Side-chain recognition between a minibinder and an Acinetobacter HNH endonuclease family protein

The binder covered a largely helical face of an HNH endonuclease family protein from Acinetobacter, laying two helices across aromatic and aliphatic side chains bordered by charged ones. All structures and outcomes described here came from calculation, and none was measured in the laboratory.

Target sequence: GFKWYWEDKFINLVEDYMTKKHFYDSKTIKFILWQYENMLREKNRSGILLNKNLFNDYTIEHICPQNPEDTPHSEEFEKNYLHLAGNLALLTKSQNSQFSNKSFAIKQDLFKLTTLTSYSEIHSQNQWAEDEINSRHQKIMQFTQQYFDISAL

Starting binder, the first working design: MSRKKRLRRIFIEVIEEGEDNPNLDIDKLLDAFLTFLYRLEFNSSGDDFDDDDDDLDDDEIEKRLAEEIRRAARESR

The first variant, L30S, altered a leucine in the binder's second helix that lay against target residues L13, V14 and Y17. Predicted affinity was far lower. No reliable binding arrangement emerged, probably because a small, polar serine could not cover this hydrophobic patch.

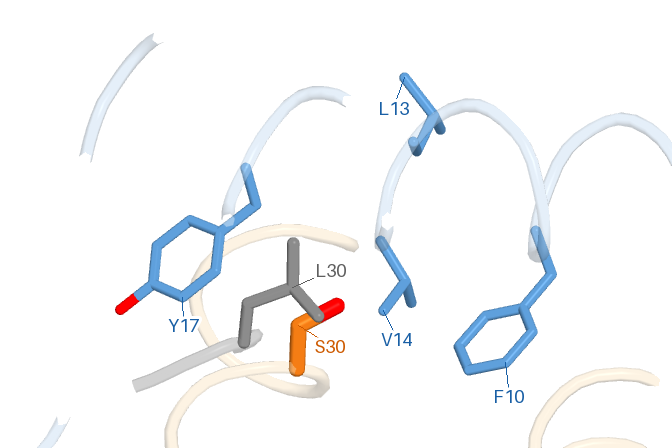
L30S near target F10, L13, V14 and Y17, with the old side chain gray, the new one orange and target residues blue. In every panel, a dashed line is a polar contact in that particular model; the discussion ignores those that don't recur across predictions.

The next variant combined E16R, E19Y and D31E. Both original glutamates formed salt bridges with target K9, E16 also touched target Y5 and W6, and D31 hydrogen-bonded to target Y17. Computed binding went down. R16 and Y19 settled against target W6, while E31 touched Y17 without the hydrogen bond. Lost polar pairings may explain the decline, though no replacement was isolated.

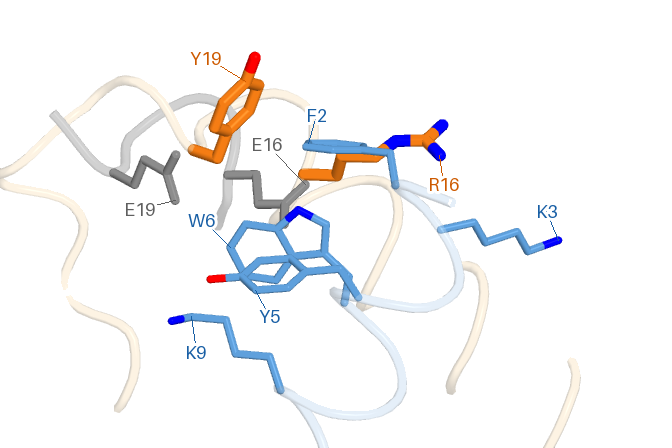
E16R and E19Y near target F2, Y5, W6 and K9.

I12V, L30K and L37M were made together. Binder I12 had contacted target W6, K9 and F10, L30 the patch around target V14, and L37 target F31 and F148. The calculation strongly disfavored the variant and could not place it with confidence. A charged lysine in the hydrophobic patch was a plausible, unproven cause.

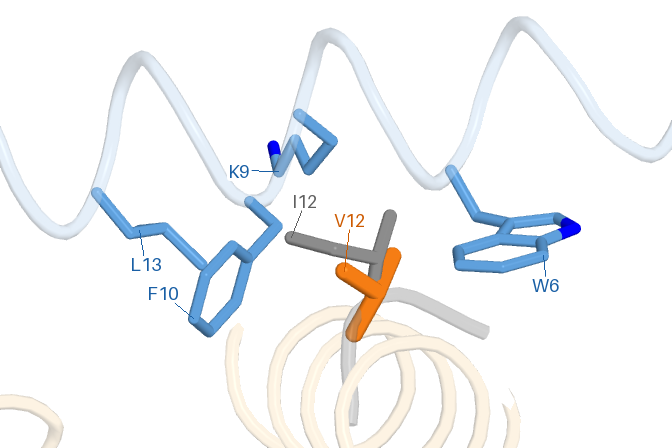
I12V near target W6, K9, F10 and L13.

I26Y replaced a second-helix isoleucine that touched target L13. The predicted effect was positive, and the variant became the working design. Tyrosine kept that contact, reached target K9 and hydrogen-bonded to it, although binder E16 lost its salt bridge there. A ring tipped with a hydroxyl seemed to suit this border between nonpolar and charged surface.

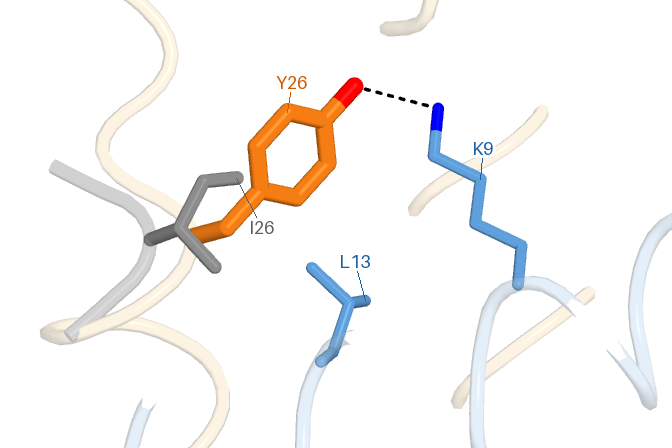
I26Y near target K9 and L13.

R8L, E16D and L34I followed. Binder R8 had paired with target E7, touched F10 and I150, and bonded to the F148 backbone. Binder E16 rested on target W6, and L34 on target Y17, T28 and F148. Predicted affinity was much higher, and all three replacements were carried forward. L8 nestled among target W6, F10, F148 and I150, while binder K5 took over the pairing with E7. D16 hydrogen-bonded to target Y5 and formed a salt bridge with K9, and I34 met target T28 and F31. Better hydrophobic fit and restored polar pairing could both have contributed.

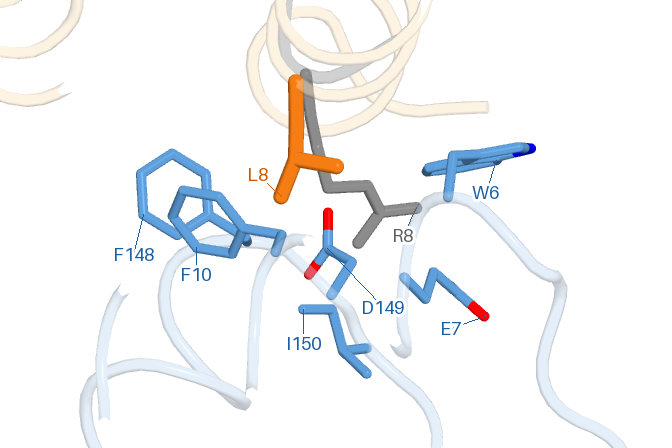
R8L near target W6, E7, F10, F148, D149 and I150.

K4P changed a first-helix lysine that leaned on target Y147 and hydrogen-bonded to its backbone. The variant underperformed the working design in silico. Proline touched target Y147 and F148 but made no hydrogen bond, and binder M1, K5 and L8 lost contact with target W6. Its rigid ring may have shifted the start of the helix.

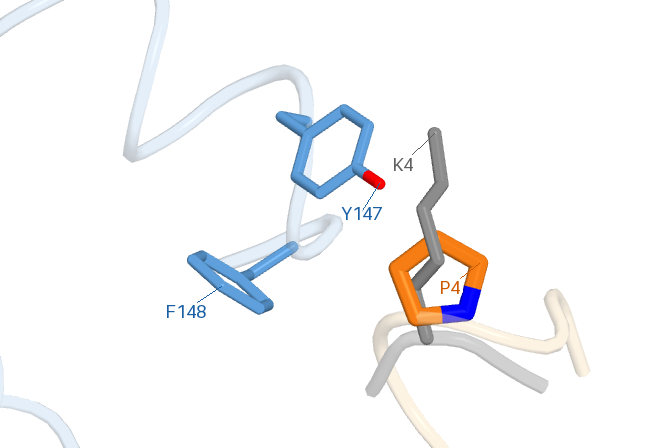
K4P near target Y147 and F148.

Binder F33, which spanned target F10 and F148, was exchanged in F33L. Computed binding fell sharply. Leucine reached only F148, suggesting that the larger aromatic ring was needed to bridge the two target phenylalanines.

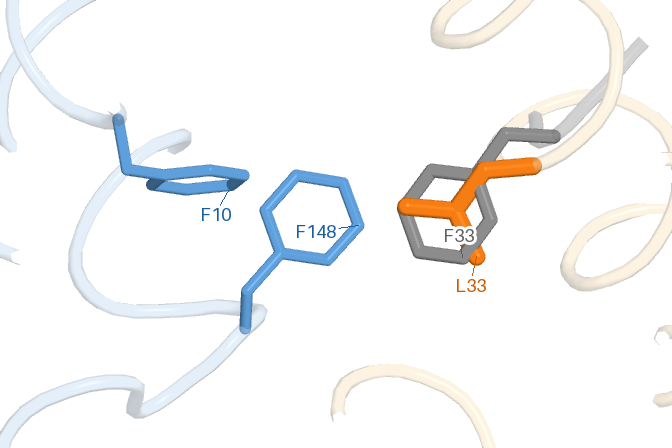
F33L near target F10 and F148.

I15L concerned a first-helix residue that only grazed target K9 and L13. Predicted affinity was essentially unchanged, and the working design was retained. Leucine merely brushed L13, so the position probably contributed little with either side chain.

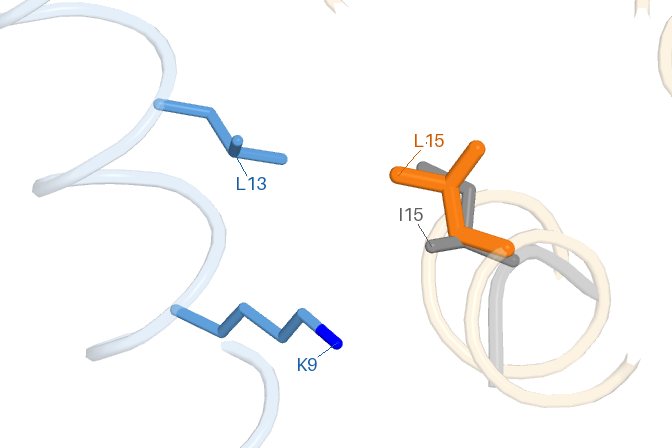
I15L near target K9 and L13.

K4P returned alongside F42M and S44D. Binder K4 bonded to target Y147, F42 sat among target F31, W34, K52 and F55, and loop residue S44 had no lasting partner. The predicted effect was negative. Methionine kept the phenylalanine's neighbors, D44 stayed unengaged, and P4 again lacked the hydrogen bond. Since proline alone had been disfavored, the other replacements could not be judged.

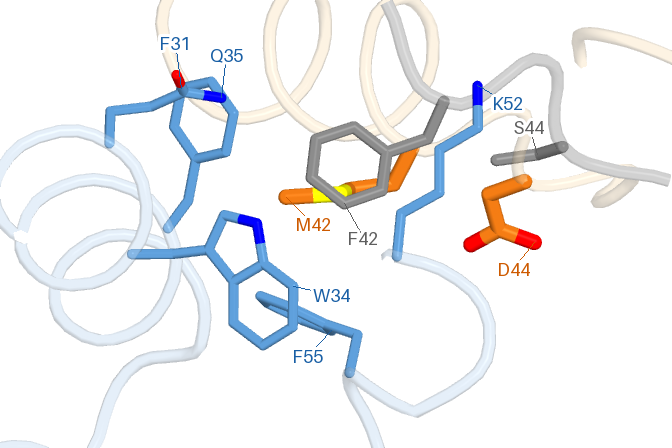
F42M and S44D near target F31, W34, Q35, K52 and F55.

Another variant carried F11H, I15W and Y38R. Binder F11 had touched target F10, I15 was peripheral, and Y38 lay against target K27, F31 and F55. It underperformed badly in silico, yielding no dependable model of the complex. Arginine beside a target lysine, or a more polar ring against F10, might have been responsible, as might the bulk of tryptophan.

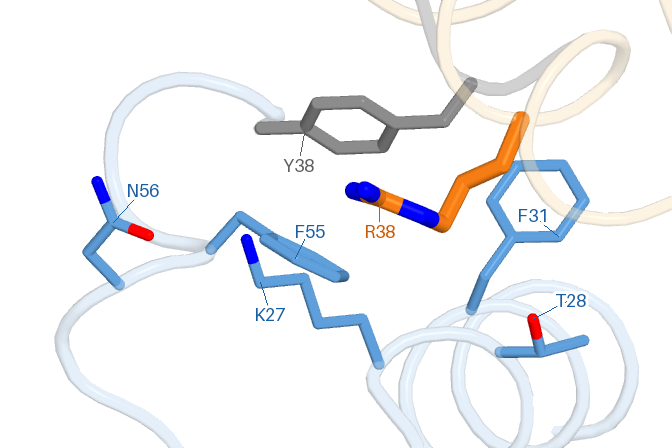
Y38R near target K27, T28, F31, F55 and N56.

L8F, L30M and R77Q altered the binder leucine beside target W6 and I150, the leucine now touching target F10, V14 and Y17, and the unengaged last residue. Predicted affinity was far lower. M30 still covered its patch and Q77 remained free, but the new phenylalanine held no consistent contact. It may have been too bulky for the leucine's niche, although the replacements were not separated.

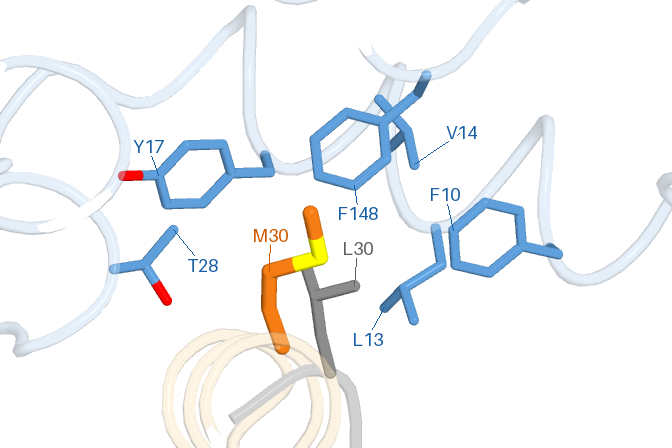
L30M near target F10, L13, V14, Y17, T28 and F148.

L37A shortened the binder leucine between target F31 and F148. The calculation disfavored it. Alanine retained only F148, and its methyl group was presumably too short to fill the space between the rings.

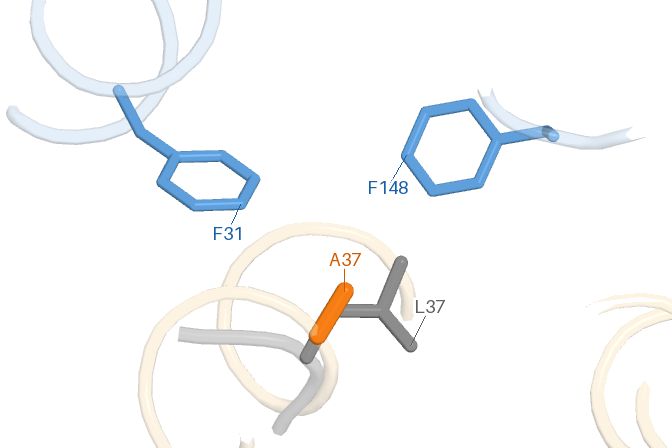
L37A near target F31 and F148.

S44G removed a binder loop side chain that had no persistent contact with the target. Computed binding went down. Glycine made no steady contact either, while distant contacts around the first helix shifted. Local contacts did not explain the result.

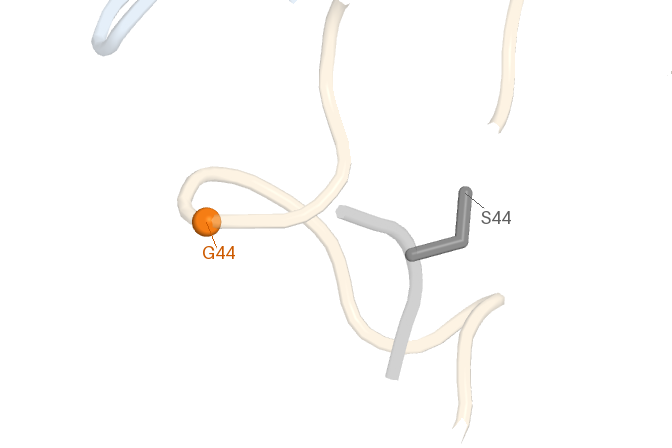
S44G, with the old binder laid onto the new pose and no target residue close enough to draw.

I12Q, E19Q and L37E came as a set. Binder I12 had touched target W6, K9 and F10, E19 paired with K9, and L37 bridged target F31 and F148. The predicted effect was strongly negative. Q12 kept only W6, Q19 lost the salt bridge, and E37 kept only F148. Placing polar groups against aromatic surface was the likeliest cost.

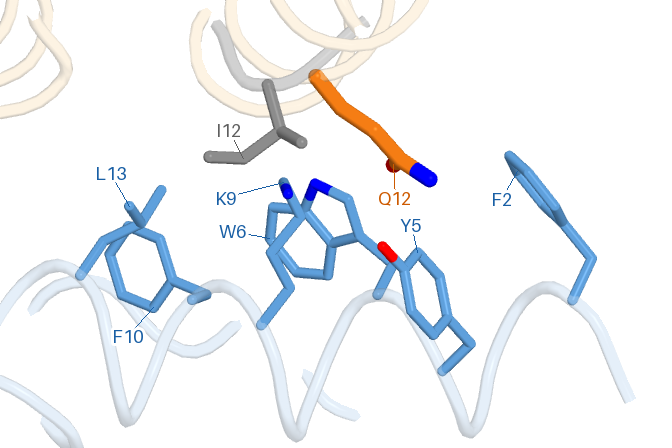
I12Q near target F2, Y5, W6, K9, F10 and L13.

I15Y, E19F and T35N involved the binder's marginal I15, its salt bridge from E19 to target K9, and T35, which skimmed target K27. Computed binding stayed about level, and none was adopted. Neither new ring found a steady partner, while N35 hydrogen-bonded to K27. Either the salt bridge mattered little or the new bond offset its loss.

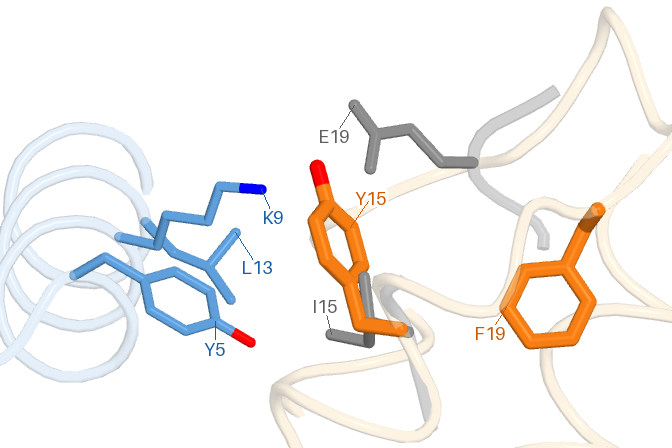
I15Y and E19F near target Y5, K9 and L13.

K4G stripped away the binder side chain that engaged target Y147. Predicted affinity dropped steeply. Glycine held no contact, and binder S2 lost its hydrogen bond to target D149. Glycine's tendency to loosen helices may have added to the loss, which exceeded that with proline, whose ring still touched Y147.

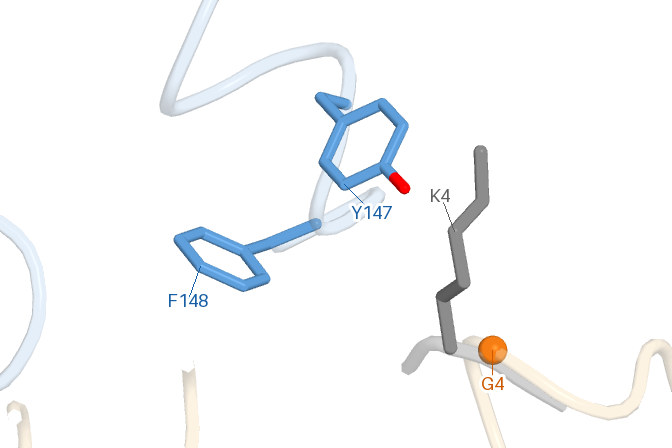
K4G near target Y147 and F148.

D16M replaced the binder aspartate that bonded to target Y5 and K9. This variant underperformed in silico. Methionine turned to target F2 and W6, and those nonpolar contacts apparently did not compensate for the lost hydrogen bond and salt bridge.

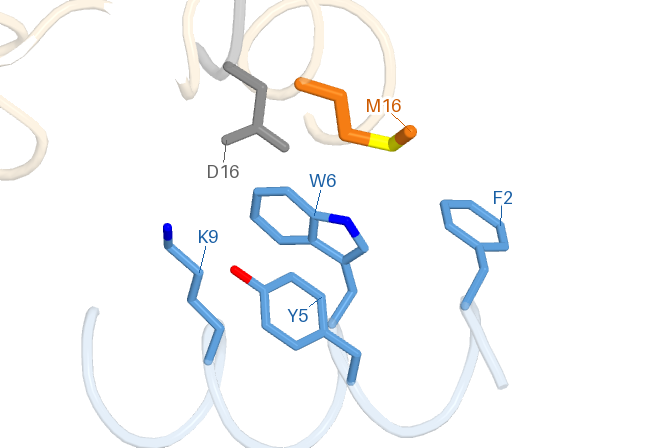
D16M near target F2, Y5, W6 and K9.

D16W put a large aromatic group in place of the same partner of target Y5 and K9. Predicted affinity was lower. Tryptophan lay against target F2, Y5 and W6 without either polar bond. Together with methionine and the earlier arginine, it suggested that this position benefited more from an acidic group than from bulk.

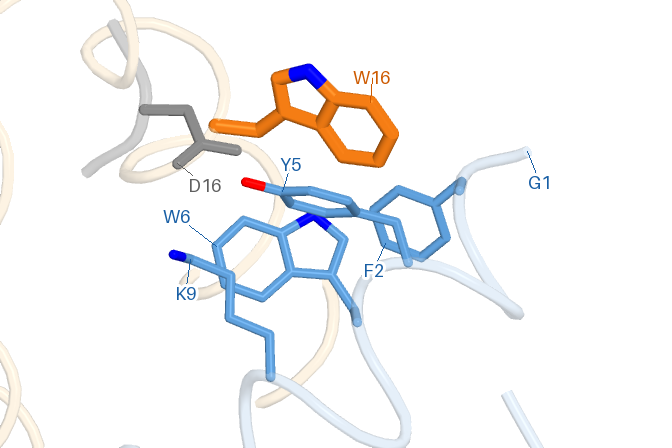
D16W near target G1, F2, Y5, W6 and K9.

K5E, L30Y and F42Y were introduced together. Binder K5 had paired with target E7 and contacted W6 and D149, L30 covered target V14 and its neighbors, and F42 occupied the site beside target W34. The variant was heavily disfavored by the calculation, and its placement remained uncertain. Repulsion between E5 and the target's acids, or crowding by either tyrosine, could have been the reason.

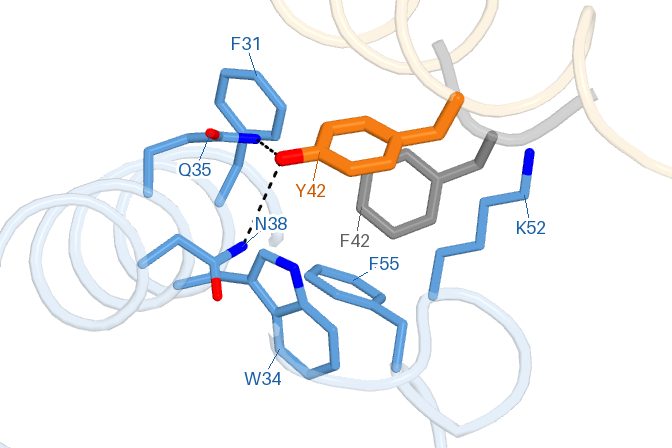
F42Y near target F31, W34, Q35, N38, K52 and F55.

The best design overall carried R8L, E16D, I26Y and L34I. Its interface was modelled with confidence, and its predicted affinity was far higher than that of the starting binder.

Final sequence: MSRKKRLLRIFIEVIDEGEDNPNLDYDKLLDAFITFLYRLEFNSSGDDFDDDDDDLDDDEIEKRLAEEIRRAARESR

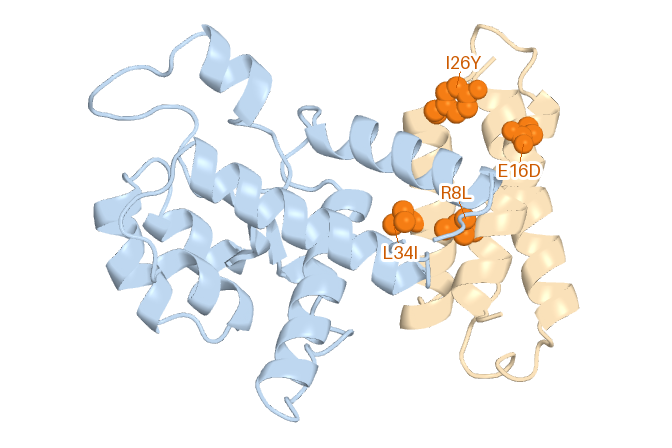
The final complex, with the target pale blue, the binder pale orange and the side chains that differ from the start as orange spheres.

The predictions favored a hydrophobic center, with binder L30 against target F10, V14 and Y17, the ring of F33 spanning target F10 and F148, and L37 reaching target F31. Smaller residues at each of these positions were disfavored. Aliphatic side chains at binder positions 8, 12 and 34 and aromatic ones at 11, 38 and 42 completed this surface, though they were varied only in combinations.

Around the edge, the calculation favored tyrosine at binder position 26 beside target K9 and L13, aspartate at 16 for target Y5 and K9, and lysine at 4 for target Y147. Binder position 15 appeared tolerant of leucine or tyrosine. The predictions argued against polar or charged groups in the hydrophobic center, bulky nonpolar residues at 16, proline or glycine at 4, and glycine at loop position 44.